Engineer: The target is a lipase/acylhydrolase with a GDSL-like motif from Desulfosporosinus sp. BG.

Target sequence: MRSILSLNDLAKEDQFKVRLDSYLGNLKQTMKVLRSTNPNSIVIFLGLYNPYEKASNVEDIRLLNEWNYNTQQVVEEDGKGIFIPTYDLLKFNLGQYIAKDGLHPNSAGYQALANRVSKSVETIITNS

Starting minibinder: MKIYSIEIGDIIIFFPGFPGDPESFEKALKQLAKILHNFFPDKDLDEFLKRLEELLEEIKKENQ

Analyst: However plausible they look, all structures and binding effects here are computed, not measured.

Engineer: Does changing the binder's phenylalanine 14 to alanine disrupt association with the target?

Analyst: No, predicted association is greatly promoted. Phe14, in the binder's second strand, lies against target Leu34, Val43 and Phe45. Alanine touches only Phe45 but keeps the backbone hydrogen bonds to target Ile44 and Leu46. The ring probably crowds this strand pairing. This mutant becomes the reference.

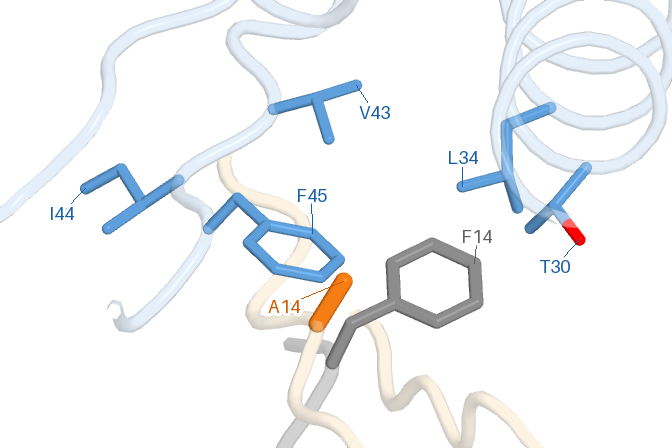
Phenylalanine 14 to alanine near target Leu34, Val43 and Phe45, with the old side chain gray, the new orange and target residues blue. Throughout, dashed lines are the polar contacts of just the one model drawn; the text follows the consensus of the predictions, so the two can differ.

Engineer: Would alanine 14 to leucine hurt how the binder sticks?

Analyst: Yes, it's predicted to hurt. Leucine adds target Thr30, Leu34 and Val43 as neighbours, but binder Ile3 and Ser5 lose their hold on target Phae45 and Leu34, respectively. Bulk again seems costly, so Ala14 stays.

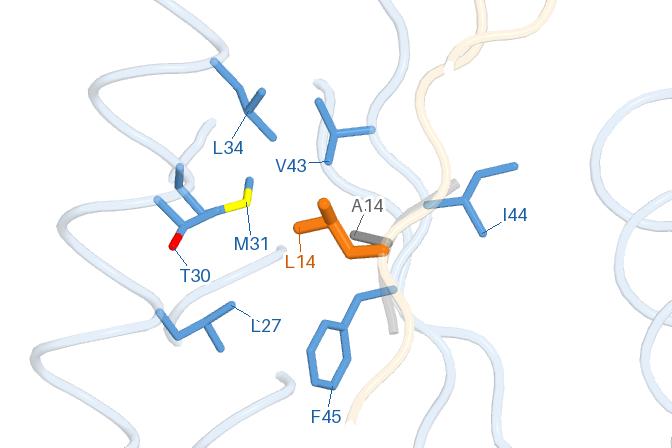
Alanine 14 to leucine among target Thr30, Leu34, Val43 and Phe45.

Engineer: Do isoleucine 12 to serine, proline 19 to aspartate and serine 24 to aspartate reduce affinity?

Analyst: Yes, they reduce predicted affinity. Asp19 trades a backbone hydrogen bond to target Tyr110 for a bond to His104, and Asp24 reaches target Asn106. On the strand, Ser12 gives up isoleucine's packing against target Leu34, Asn38 and Ser41. That lost hydrophobic cover may outweigh the gains.

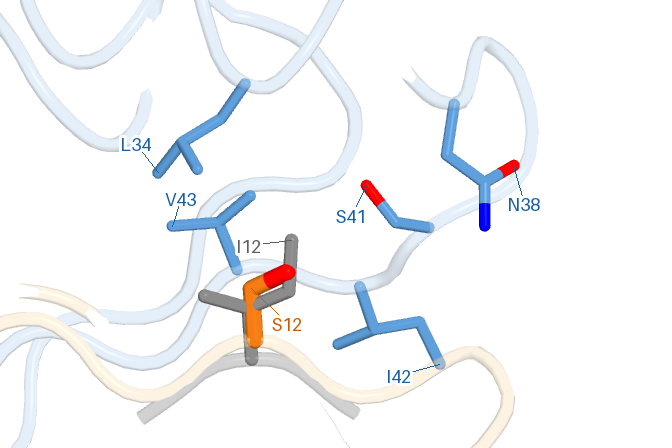
Isoleucine 12 to serine beside target Leu34, Asn38, Ser41 and Val43.

Engineer: Are phenylalanine 25 to valine and alanine 28 to lysine likely to hurt the interaction?

Analyst: Yes, they likely hurt it badly. Both positions, in the binder's first helix, rest on target Tyr110. Lys28 still does, but the shorter Val25 loses it and the binder shifts. Either mutation could be responsible.

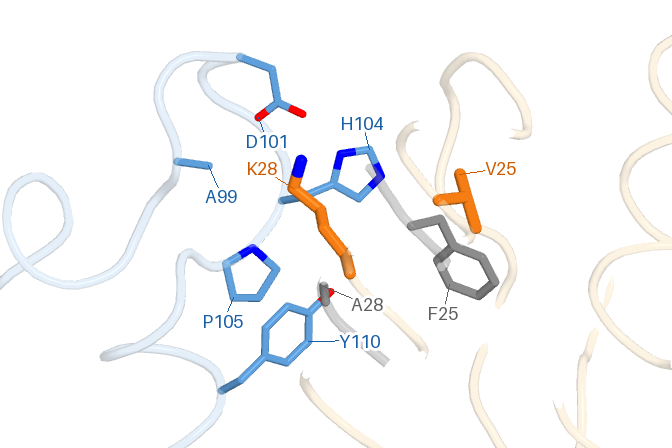
Phenylalanine 25 to valine and alanine 28 to lysine near target His104 and Tyr110, with the old binder laid onto the new pose.

Engineer: Predict the effect of isoleucine 11 to leucine and alanine 28 to leucine on complex formation.

Analyst: It is predicted to be disfavoured. Leu11 keeps target Ile42, Ile44 and Val121, and Leu28 keeps Tyr110. Binder Leu32 loses target Ser118, but the contacts offer no clear explanation.

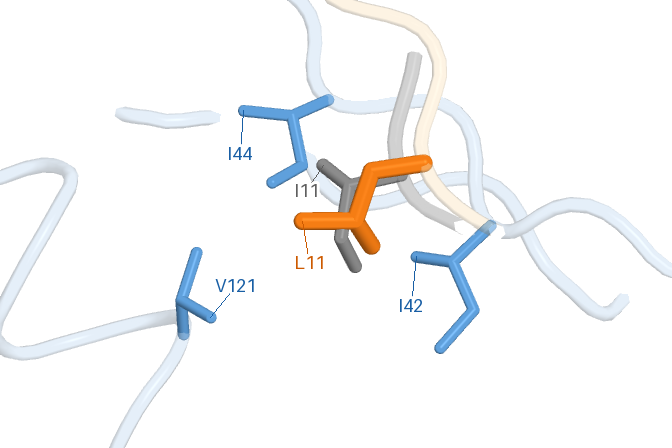
Isoleucine 11 to leucine against target Ile42, Ile44 and Val121.

Engineer: Tell me what aspartate 10 to glutamate does to affinity.

Analyst: It leaves predicted affinity about unchanged. This loop residue bonds to target Ile42 through its backbone, which either acid can do. The reference keeps Asp10.

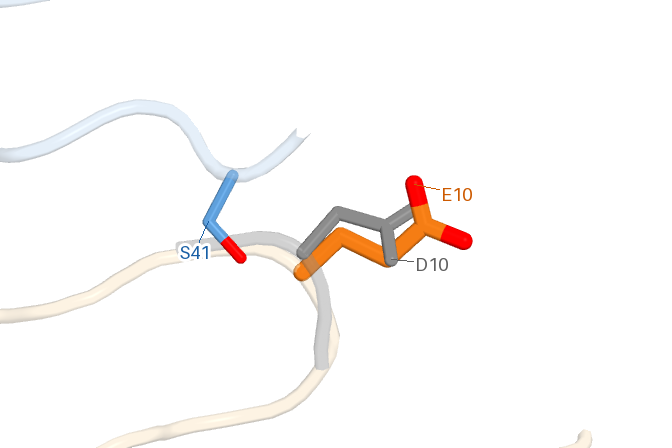
Aspartate 10 to glutamate near target Ser41.

Engineer: Do glutamate 7 to phenylalanine, isoleucine 13 to glutamine and glutamine 31 to methionine disrupt association?

Analyst: Yes, predicted association is severely disrupted, with no reliable placement of the binder. In the reference, Glu7 grazes target Asn38, Ile13 sits against Ile44, and Gln31 hydrogen-bonds to Gln111. Putting polar glutamine on a hydrophobic surface is one plausible cause.

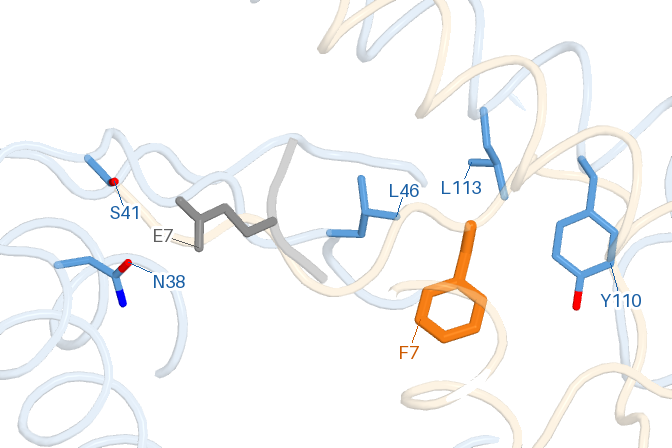
Glutamate 7 to phenylalanine, with the mutant laid onto the reference pose and target Asn38 and Ser41 among the residues drawn.

Engineer: Would isoleucine 13 to leucine and leucine 32 to serine hurt binding?

Analyst: Yes, they're predicted to hurt. Leu13 keeps target Ile44 and adds Leu46. However, Leu32 packs against Val117 and Ser118 on a target helix, whereas serine only brushes Ala114. That lost packing seems the likelier cause.

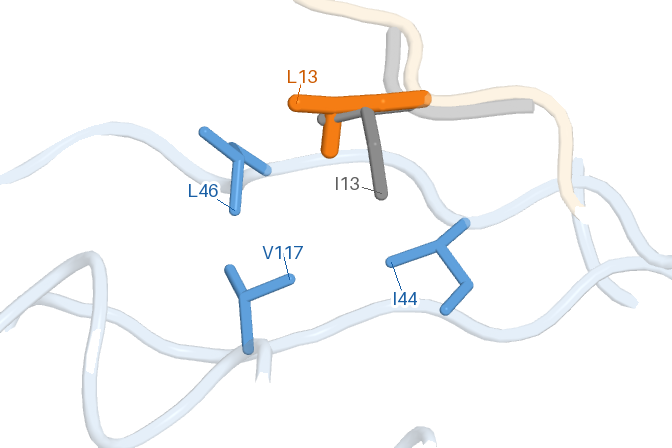
Isoleucine 13 to leucine beside target Ile44, Leu46 and Val117.

Engineer: Does phenylalanine 18 to glutamate reduce affinity?

Analyst: No, it raises predicted affinity. Phe18, in a binder loop, hardly meets target Met1 and His104. Glu18 hydrogen-bonds to His104 through both backbone and side chain, suggesting that this spot suits a polar partner. It joins the reference.

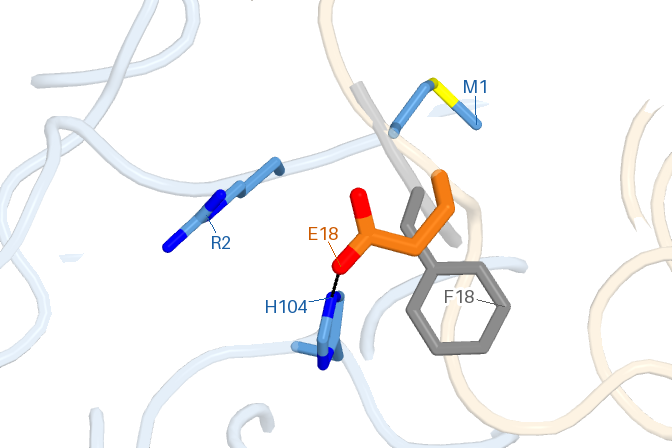
Phenylalanine 18 to glutamate near target Met1, Arg2 and His104.

Engineer: Are glutamate 7 to lysine, aspartate 10 to glutamate and glycine 17 to glutamine likely to hurt?

Analyst: No, they should actually help. Lys7 turns a glancing contact with target Asn38 into a hydrogen bond, Glu10 adds bonds to Ser41, and Gln17 bonds to Tyr49. Glu10 alone made little difference earlier, so the gain may come from the others or the combination. All three carry forward.

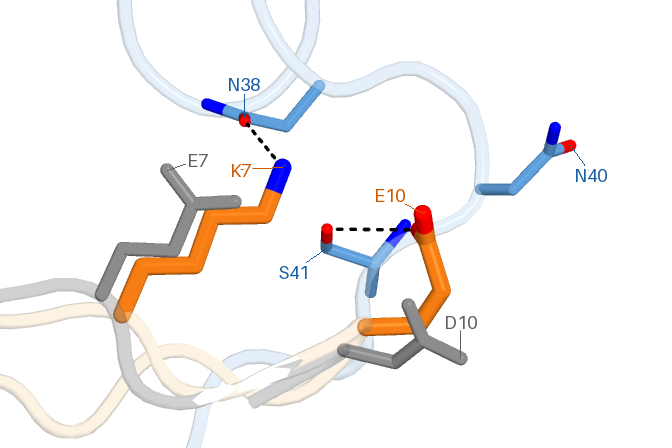
Glutamate 7 to lysine and aspartate 10 to glutamate beside target Asn38, Asn40 and Ser41.

Engineer: Predict the effect of glutamine 31 to aspartate on complex formation.

Analyst: It is predicted to be essentially unaffected. The shorter aspartate loses the hydrogen bond to target Gln111, so that bond apparently matters little. Gln31 stays.

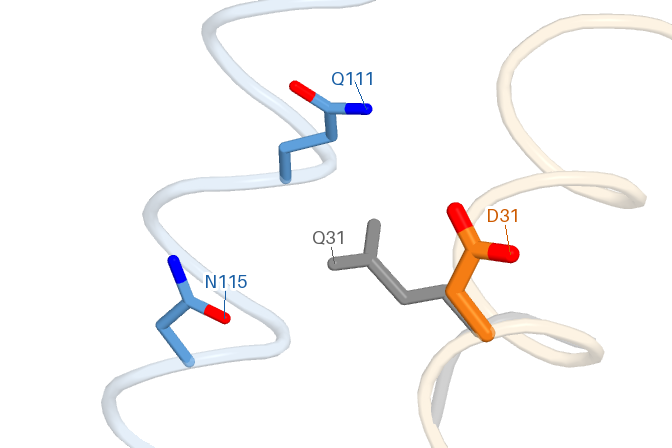
Glutamine 31 to aspartate near target Gln111 and Asn115.

Engineer: Tell me what alanine 14 to leucine and phenylalanine 39 to leucine do to affinity.

Analyst: They sharply lower predicted affinity. Leu14 puts bulk back against target Leu34 and Val43. In the binder's first helix, Phe39 lies on target Glu122 and Ile125, which leucine scarcely reaches. Both changes may contribute.

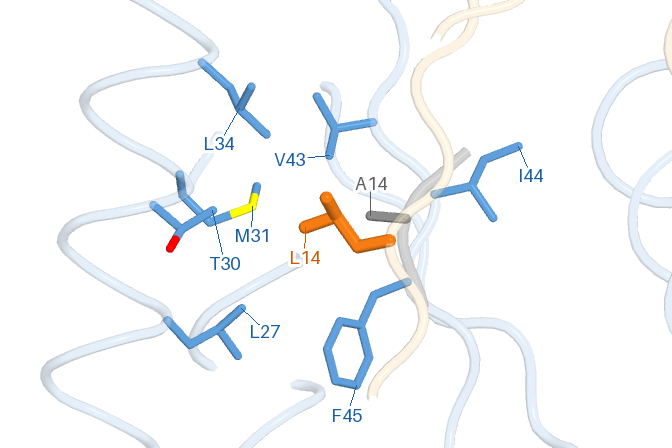
Alanine 14 to leucine among target Leu34, Val43 and Phe45.

Engineer: Do glutamate 18 to valine, glycine 20 to lysine and phenylalanine 39 to arginine disrupt association?

Analyst: Yes, predicted association is disrupted. Val18 and Lys20 lose backbone hydrogen bonds to target His104 and Tyr110, respectively. Arg39 bonds to target Ser118 but abandons Glu122 and Ile125. One new bond apparently cannot offset those losses.

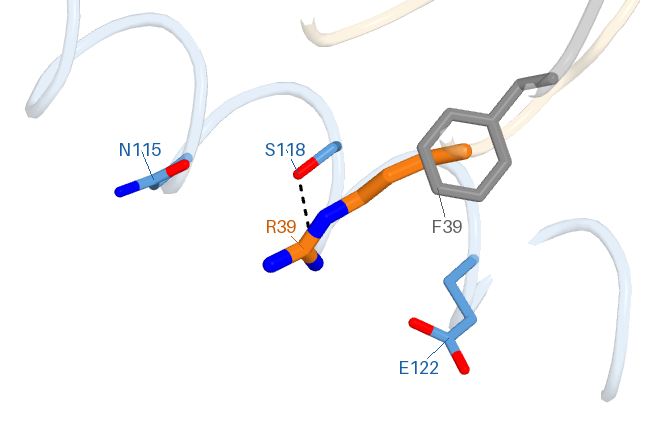
Phenylalanine 39 to arginine near target Asn115, Ser118 and Glu122, with the old binder laid onto the new pose.

Engineer: Would phenylalanine 25 to leucine and glutamate 54 to lysine hurt binding?

Analyst: No, they should help. Leu25 stays on target Tyr110, as the earlier valine did not, and binder Pro19 gains a backbone hydrogen bond to target His104. Position 54, in the second helix, has no lasting target contact either way. The credit can't be divided, and both enter the reference.

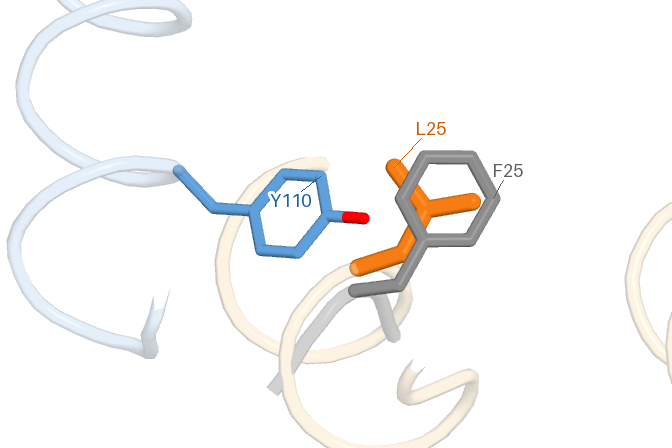
Phenylalanine 25 to leucine against target Tyr110.

Engineer: On this reference, do alanine 14 to leucine and phenylalanine 39 to leucine reduce affinity?

Analyst: Yes, predicted affinity again falls steeply. Leu14 meets target Leu34 and Val43, binder Ile3 once more loses target Phe45, and Leu39 keeps only a faint touch on Glu122. The pattern again suggests crowding at 14 and too little reach at 39.

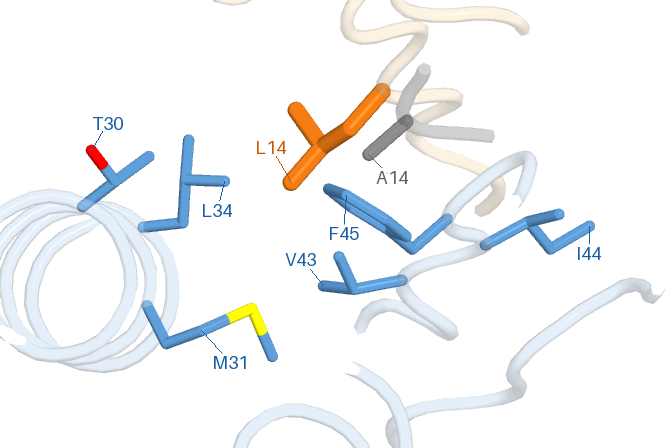
Alanine 14 to leucine beside target Leu34, Val43 and Phe45.

Engineer: Are methionine 1 to phenylalanine, phenylalanine 15 to tyrosine and leucine 32 to isoleucine likely to hurt?

Analyst: Yes, they likely hurt considerably. Binder Phe1 leaves target Leu48 for Tyr23 and Asn26, while Tyr15 retains Leu46. Ile32 keeps target Ala114 but loses Val117 and Ser118. That echoes serine at 32, though neither mutation is tested alone.

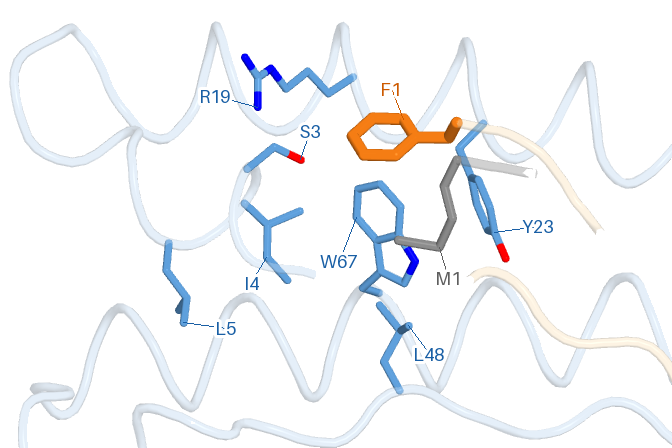
Methionine 1 to phenylalanine near target Tyr23, Leu48 and Trp67.

Engineer: Which design is best overall?

Analyst: The reference carrying Lys7, Glu10, Ala14, Gln17, Glu18, Leu25 and Lys54. It is predicted to bind far better than the start, with a confidently modelled interface.

Its sequence: MKIYSIKIGEIIIAFPQEPGDPESLEKALKQLAKILHNFFPDKDLDEFLKRLEKLLEEIKKENQ

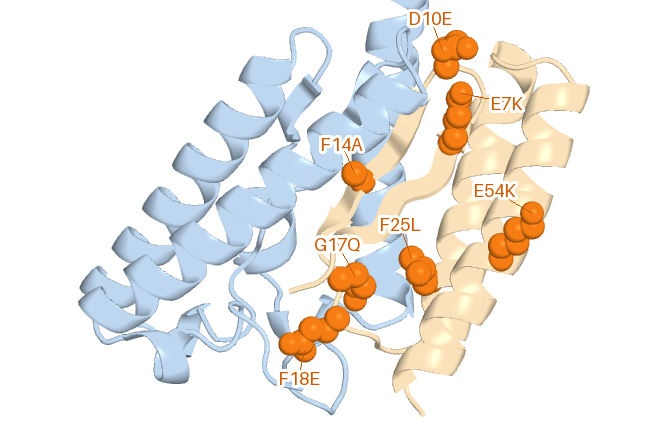
The whole final complex, target pale blue and binder pale orange, with side chains that differ from the start as orange spheres.

Engineer: What does this target want from a binder?

Analyst: The predictions favor a binder strand paired with target Ile42 to Leu46, with hydrophobic side chains at 11 to 13 and small alanine at 14. They favor a helix that rests Leu25 and Ala28 on target Tyr110, Leu32 on Val117 and Ser118, and Phe39 on Glu122 and Ile125. Around that core, polar residues suit binder positions 7, 10, 17 and 18, with 7 facing target Asn38, 10 facing Ser41 and 18 facing His104.

The clearest thing to avoid is bulk at 14. Less certainly, since the evidence comes from combined mutations, avoid polar residues at 12, 13 and 32, larger ones at 28, valine at 25, isoleucine at 32, and losing the aromatic ring at 39.